Client: Which surface of the target does this binder cover?

Consultant: A helix and nearby loops and strands of a Pasteurellaceae acylphosphatase, where arginines flank a patch of aromatic and other nonpolar side chains.

Client: The target sequence is: MKTQQFIVYGRVQCVGFRYFTYREAQRLGICGWVKNQNDGSVAVLAQGTEQQLADFQQWLQKGPKTANVTHLECFPITEQESLEEFRILH

The starting minibinder, 92 residues long, is: NRLNEAIQRMDDMQDENFAIIDRPSASLDDIRAAADRFIEQISIYVDEQAKLIKSKKDRKRLYEVGDYIKKTIKIKAEIFLEEQRLRLAKAQ

Folding the sequences together gives this model.
Amino acid sequence: MKTQQFIVYGRVQCVGFRYFTYREAQRLGICGWVKNQNDGSVAVLAQGTEQQLADFQQWLQKGPKTANVTHLECFPITEQESLEEFRILH
Amino acid sequence: NRLNEAIQRMDDMQDENFAIIDRPSASLDDIRAAADRFIEQISIYVDEQAKLIKSKKDRKRLYEVGDYIKKTIKIKAEIFLEEQRLRLAKAQ
């Protein structure tokens, strides 16, 4: 189990990004959360296996069809308790 | 600032609408009705918030975001309808 944080830049708010990130996390078995940031970006915390996280990162590079992802930052998180669900944070 | 709060509220409303139409038990009519109701709700919300926003520039941005959200739900509702049609066909 590993934990990564992603910051997603582009036209990524008001396009269903958080909901479709939640759907993809459920499909892949990822736990964590997704939240809009004040600067217009979207923050994502993802916990899963290395393969689950690689697949999730690949999805985040594109996002849903209504979004336009221009840049993705990824940071490993070394201390995180186990999470049991994926949540949209408001 | 009031513009940012309104935009975030609309994005939250959009997520809630997607959760409704993405339920496995949603009928095709449920999906269509939820999308139509959401478009109307956004239109009403934008008109109400425009009365509270004094800046002409901010009101213009508010309407632009509202229009984009309504277009987004129209596109995504068709995706959910196609997904549900496929589920129903598979169950037969």

What are the comparisons based on?

Consultant: Every structure is predicted, and every effect comes from a computed rating of the interface, not a measurement. Each design is built on and compared with the baseline, the best design so far.

Client: Take D to M at position 11. The aspartate forms a salt bridge with target R18 and hydrogen bonds with target N36 and the C14 backbone.

Consultant: That is predicted to be strongly deleterious, leaving the binder without a reliable placement. Methionine probably cannot replace that polar network.

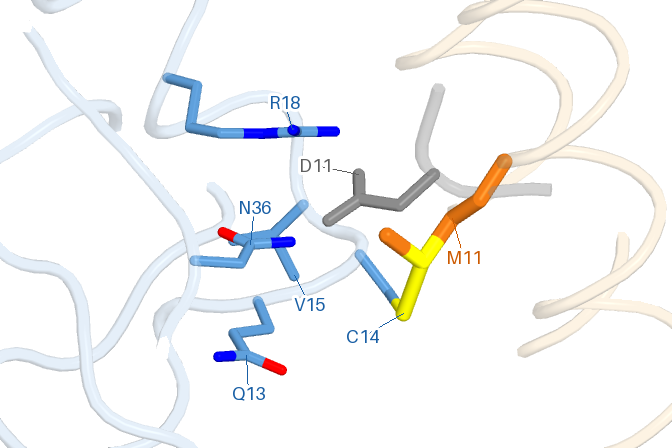
D to M at position 11 near target C14, R18 and N36, with the old side chain gray, the new one orange and target residues blue. Each close-up shows one of several predicted models, with close polar atoms joined by dashes; a bond that most other predictions lack is treated as absent in the text.

Client: What about Q to H at position 14? The glutamine grazes target C14, V15 and G16.

Consultant: A strongly deleterious effect is predicted. Histidine grazes the same residues, so the contacts do not explain it.

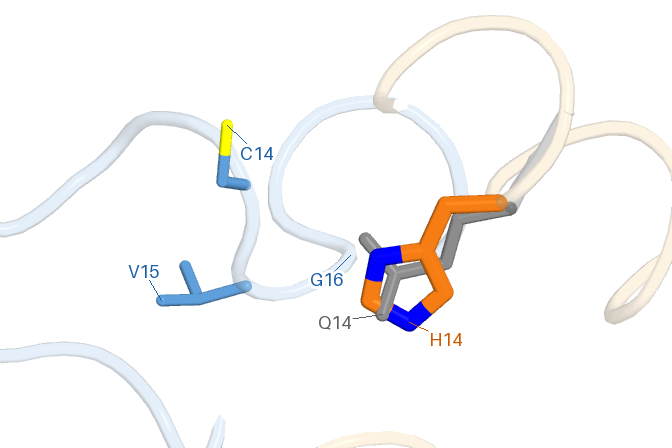
Q to H at position 14, beside target C14, V15 and G16.

Client: And Q to M at position 14, next to that same loop?

Consultant: This is predicted to be beneficial and becomes the baseline. Methionine rests against target C14 and V15, while binder D15 gains contact with target I88. A flexible nonpolar chain may suit this loop.

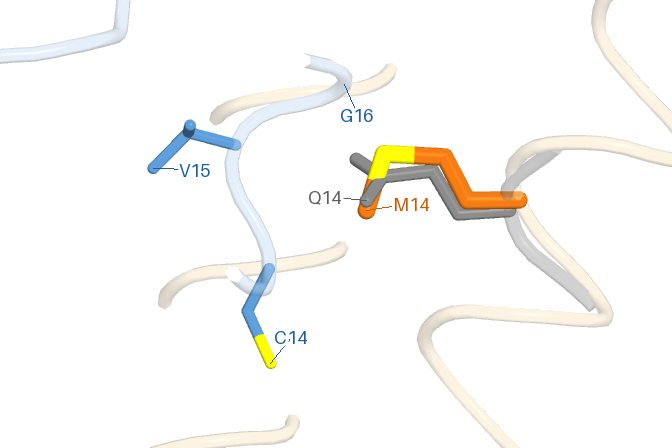
Q to M at position 14, beside target C14, V15 and G16.

Client: F to R at position 18 replaces a ring lying against target Y19 and F20.

Consultant: The prediction is strongly deleterious. Arginine finds no lasting partner, and binder D22 loses its salt bridge to target R23. The aromatic patch likely prefers a nonpolar neighbor.

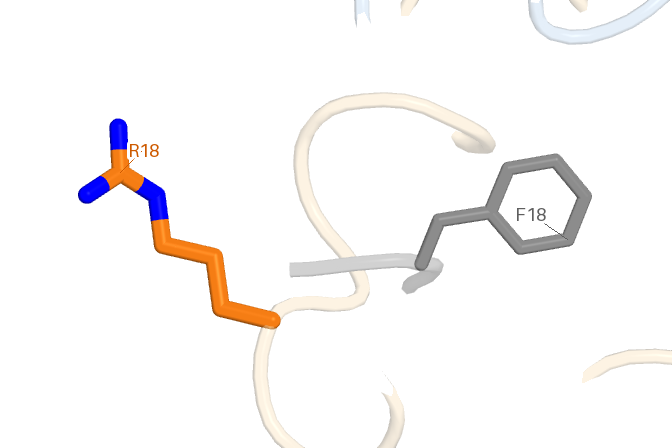
F to R at position 18, with the old binder overlaid on the new pose and no target residue near enough to draw.

Client: Consider D to R at position 15 with D to W at position 22. The first aspartate touches target R18, I88 and H90; the second, target Y19 and R23.

Consultant: Together they are predicted to be strongly deleterious, and no convincing complex emerges. Removing acids that pair with target arginines is a plausible cause, though neither edit is isolated.

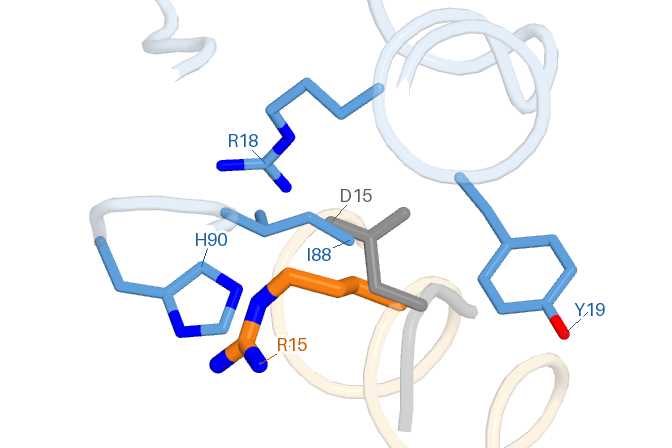
D to R at position 15, overlaid on the earlier design's pose, with target R18, Y19, I88 and H90.

Client: How about T to S at position 72 plus F to E at position 80? The threonine meets target V15 and T66, the phenylalanine target Y19 and F20.

Consultant: This pair is predicted to be highly deleterious. Serine keeps its partners, but glutamate has no steady contact. That suggests lost aromatic packing, without clearing the serine.

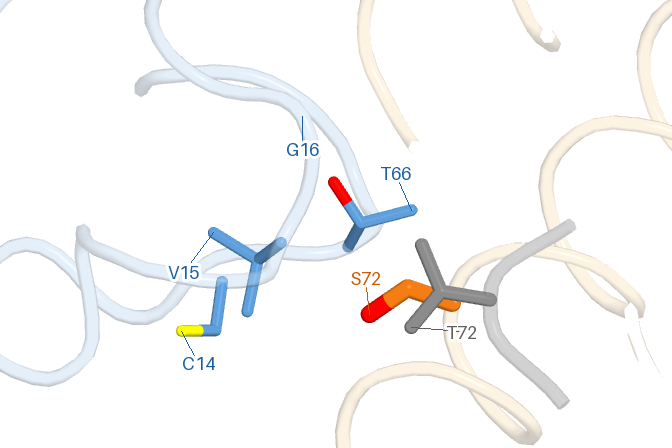
T to S at position 72, with target C14, V15, G16 and T66.

Client: D to G at position 11 comes with A to L at position 19. The aspartate links target C14, R18 and N36; the alanine brushes target Y19.

Consultant: The combination is predicted to be strongly deleterious, with no dependable binding arrangement. Glycine removes the acid and may loosen the helix, although leucine could contribute.

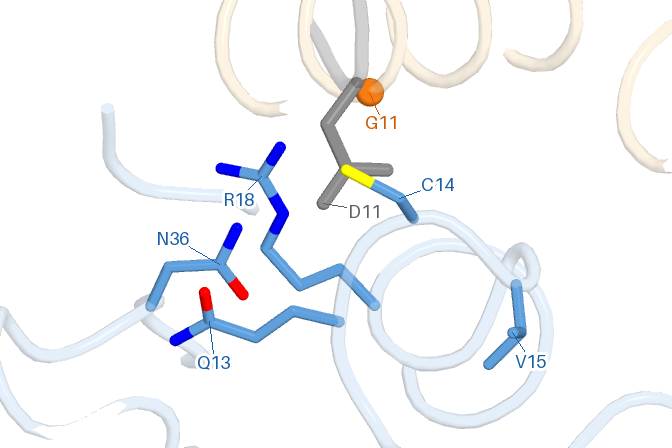
D to G at position 11, near target C14, R18 and N36.

Client: What does F to Y at position 80 do, where the ring meets target Y19 and F20?

Consultant: It is predicted to be deleterious. Tyrosine only skims target F20 and R23, and binder E83 loses its salt bridge to that arginine. The added hydroxyl may displace the ring.

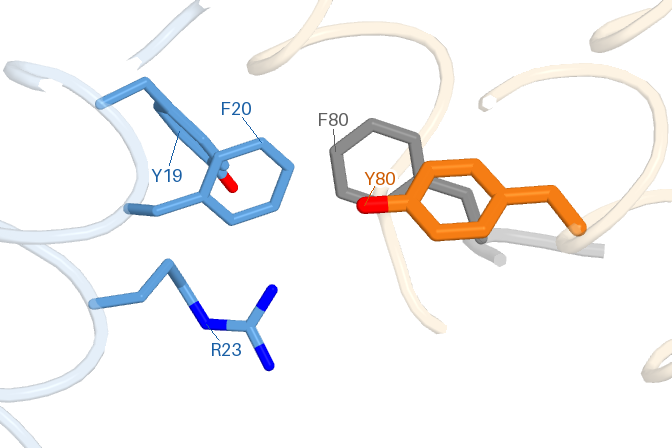
F to Y at position 80, with target Y19, F20 and R23.

Client: Take Q to H at position 8 with D to L at position 22. The glutamine hydrogen-bonds to target Q13 and N36; the aspartate engages target Y19 and R23.

Consultant: The predicted effect is strongly deleterious. Histidine merely brushes target R18 and N38, while leucine lies against target Y19, F20 and R23. Packing apparently cannot offset the polar bonds lost across both sites.

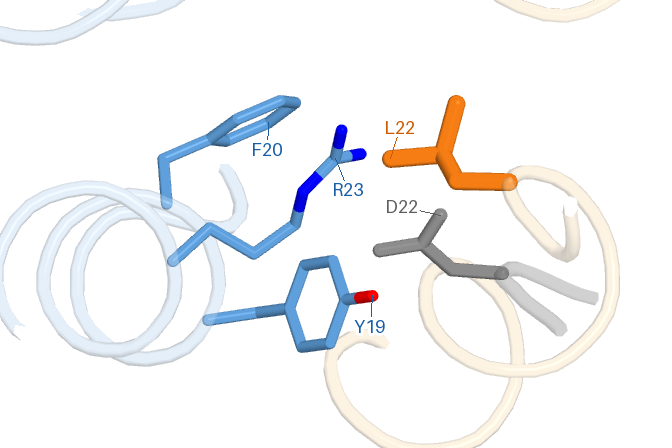
D to L at position 22, with target Y19, F20 and R23.

Client: And M to R at position 13 with Y to M at position 68? The old methionine has no steady target partner. The tyrosine contacts target R11 and V15, hydrogen-bonding to that arginine and the target T66 backbone.

Consultant: These are predicted to be beneficial together, and both enter the baseline. Binder R13 stays off the target, M68 keeps the packing without the hydrogen bonds, and V65 reaches target C14. A slimmer chain at 68 may fit better, but this design cannot assign credit.

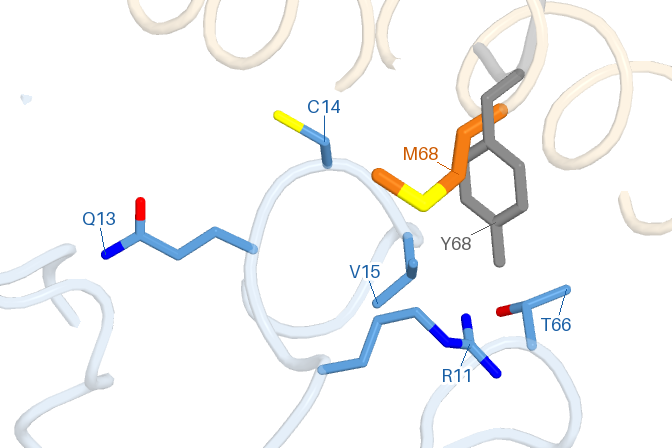
Y to M at position 68, near target R11, V15 and T66.

Client: What about M to Y at position 68 alone, replacing the methionine against target R11 and V15?

Consultant: Reverting is predicted to be deleterious. Tyrosine now just grazes target C14, which supports methionine contributing to the previous gain.

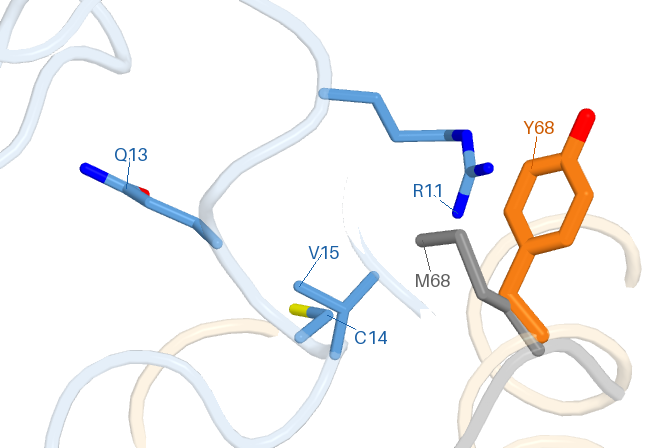
M to Y at position 68, with target R11, Q13, C14 and V15.

Client: Consider D to T at position 12 with D to W at position 22. The former aspartate touches target R18 and H90, the latter target Y19 and R23.

Consultant: That is predicted to be strongly deleterious, and the binder's placement becomes uncertain. Lost salt bridges or tryptophan's bulk could be responsible.

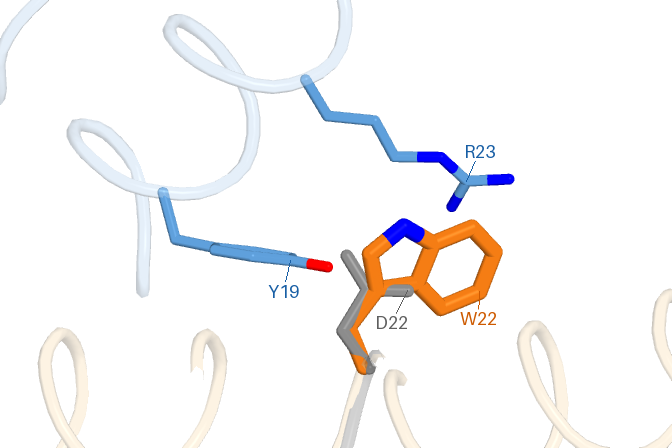
D to W at position 22, with target Y19 and R23.

Client: K to I at position 76 replaces a lysine resting on target F20 and T66.

Consultant: A beneficial effect is predicted, so the edit joins the baseline. Isoleucine keeps those partners and binder I79 gains target K65, though binder M14, F18 and D22 shed some packing. The site probably wants hydrocarbon rather than a positive charge near target K65.

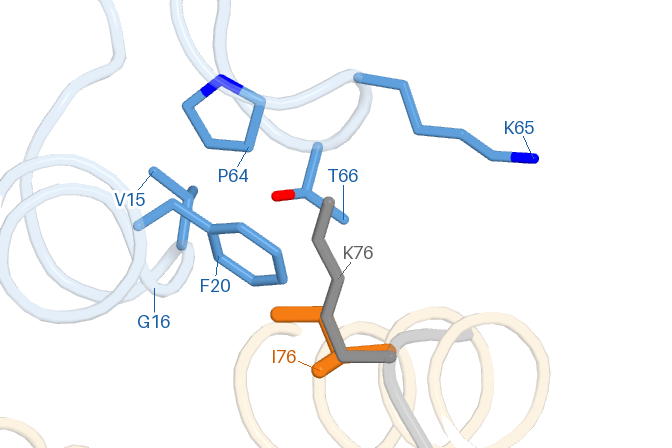
K to I at position 76, near target F20, K65 and T66.

Client: How about D to L at position 11 with A to K at position 19? The aspartate still links target C14, R18 and N36, and the alanine skims target Y19.

Consultant: Jointly they are predicted to be highly deleterious. Leucine retains only packing with target C14, lysine meets target Y19 and Y22, and binder Q8 loses its hydrogen bonds. The missing aspartate is again the likeliest cause.

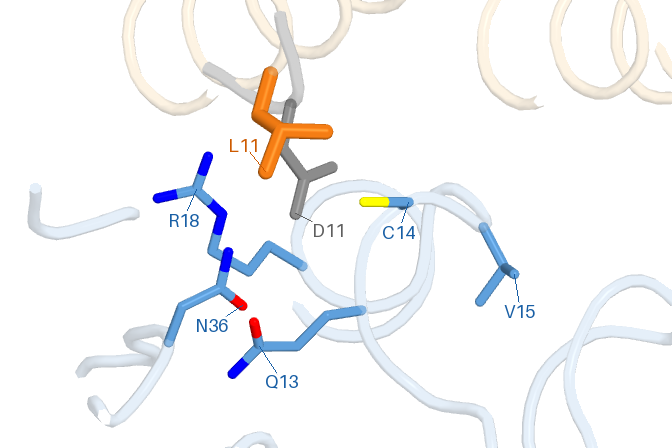
D to L at position 11, near target C14, R18 and N36.

Client: And M to Q at position 14? The methionine now touches only target C14.

Consultant: That is predicted to be neutral, and the baseline keeps methionine. Glutamine lightly contacts target C14, V15 and G16, while binder D22 and M68 gain packing. Methionine's advantage seems to depend on its surroundings.

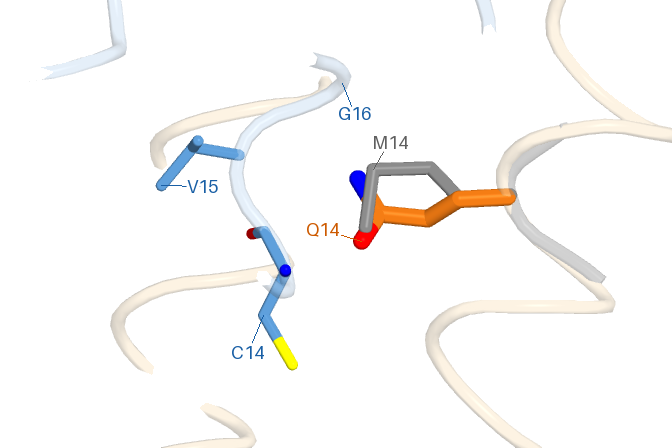
M to Q at position 14, beside target C14, V15 and G16.

Client: What of F to I at position 80, where the ring still meets target Y19 and F20?

Consultant: The prediction is strongly deleterious. Isoleucine reaches only target Y19, and binder I75 and I76 lose some packing. Being nonpolar appears insufficient here without the ring's shape.

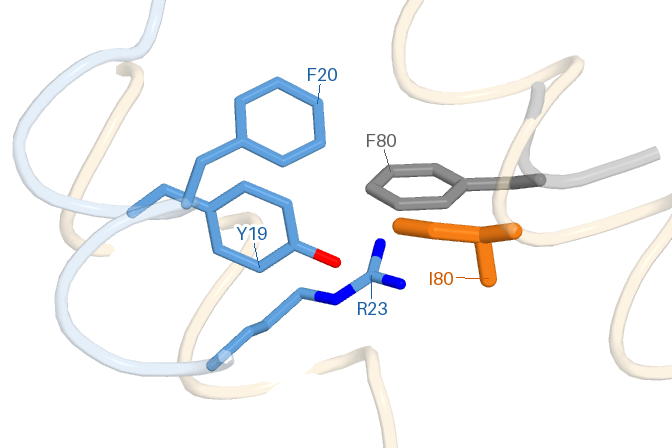
F to I at position 80, with target Y19, F20 and R23.

Client: Take I to K at position 7 with M to Q at position 14. The isoleucine grazes target C14, and the methionine rests against it.

Consultant: This is predicted to be strongly deleterious, with no trustworthy placement. Since the edit at 14 alone is neutral, suspicion falls on the lysine or the combination, perhaps through added positive charge near an arginine-rich surface.

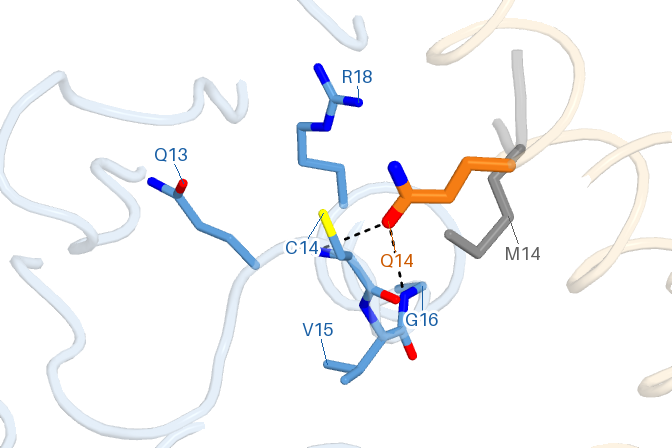
M to Q at position 14, with target Q13, C14, V15, G16 and R18.

Client: Which design is best overall?

Consultant: The one carrying M to R at position 13, Q to M at position 14, Y to M at position 68 and K to I at position 76. Together these are predicted to be strongly beneficial relative to the start, with a confidently modelled interface.

Its sequence is: NRLNEAIQRMDDRMDENFAIIDRPSASLDDIRAAADRFIEQISIYVDEQAKLIKSKKDRKRLYEVGDMIKKTIKIIAEIFLEEQRLRLAKAQ

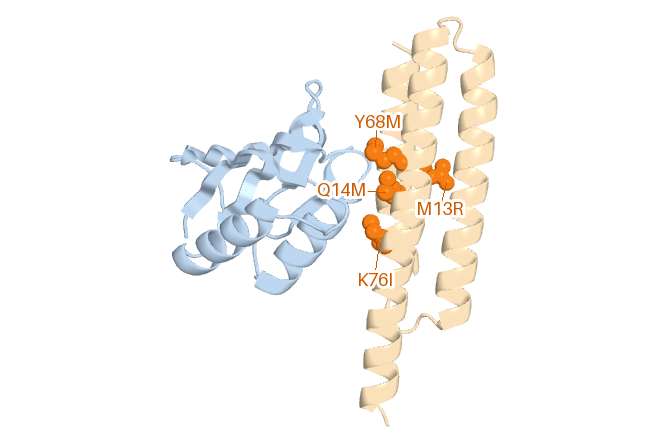
The final complex, with the target pale blue, the binder pale orange and side chains that differ from the start as orange spheres.

Client: So what does this target want from a binder?

Consultant: The predictions favor polar anchors around nonpolar packing. Binder D11 ties together target C14, R18 and N36. Binder Q8 adds hydrogen bonds, and acids at 12, 15 and 22 pair with target R18 or R23, though their support comes from combined edits.

For packing, they favor phenylalanine at 18 and 80 against the target's aromatic patch, isoleucine at 76 and methionine at 68. In the final design, position 14 accepts methionine or glutamine. They disfavor removing the anchoring acids, histidine at 14, charged replacements for either ring, and even tyrosine or isoleucine at 80.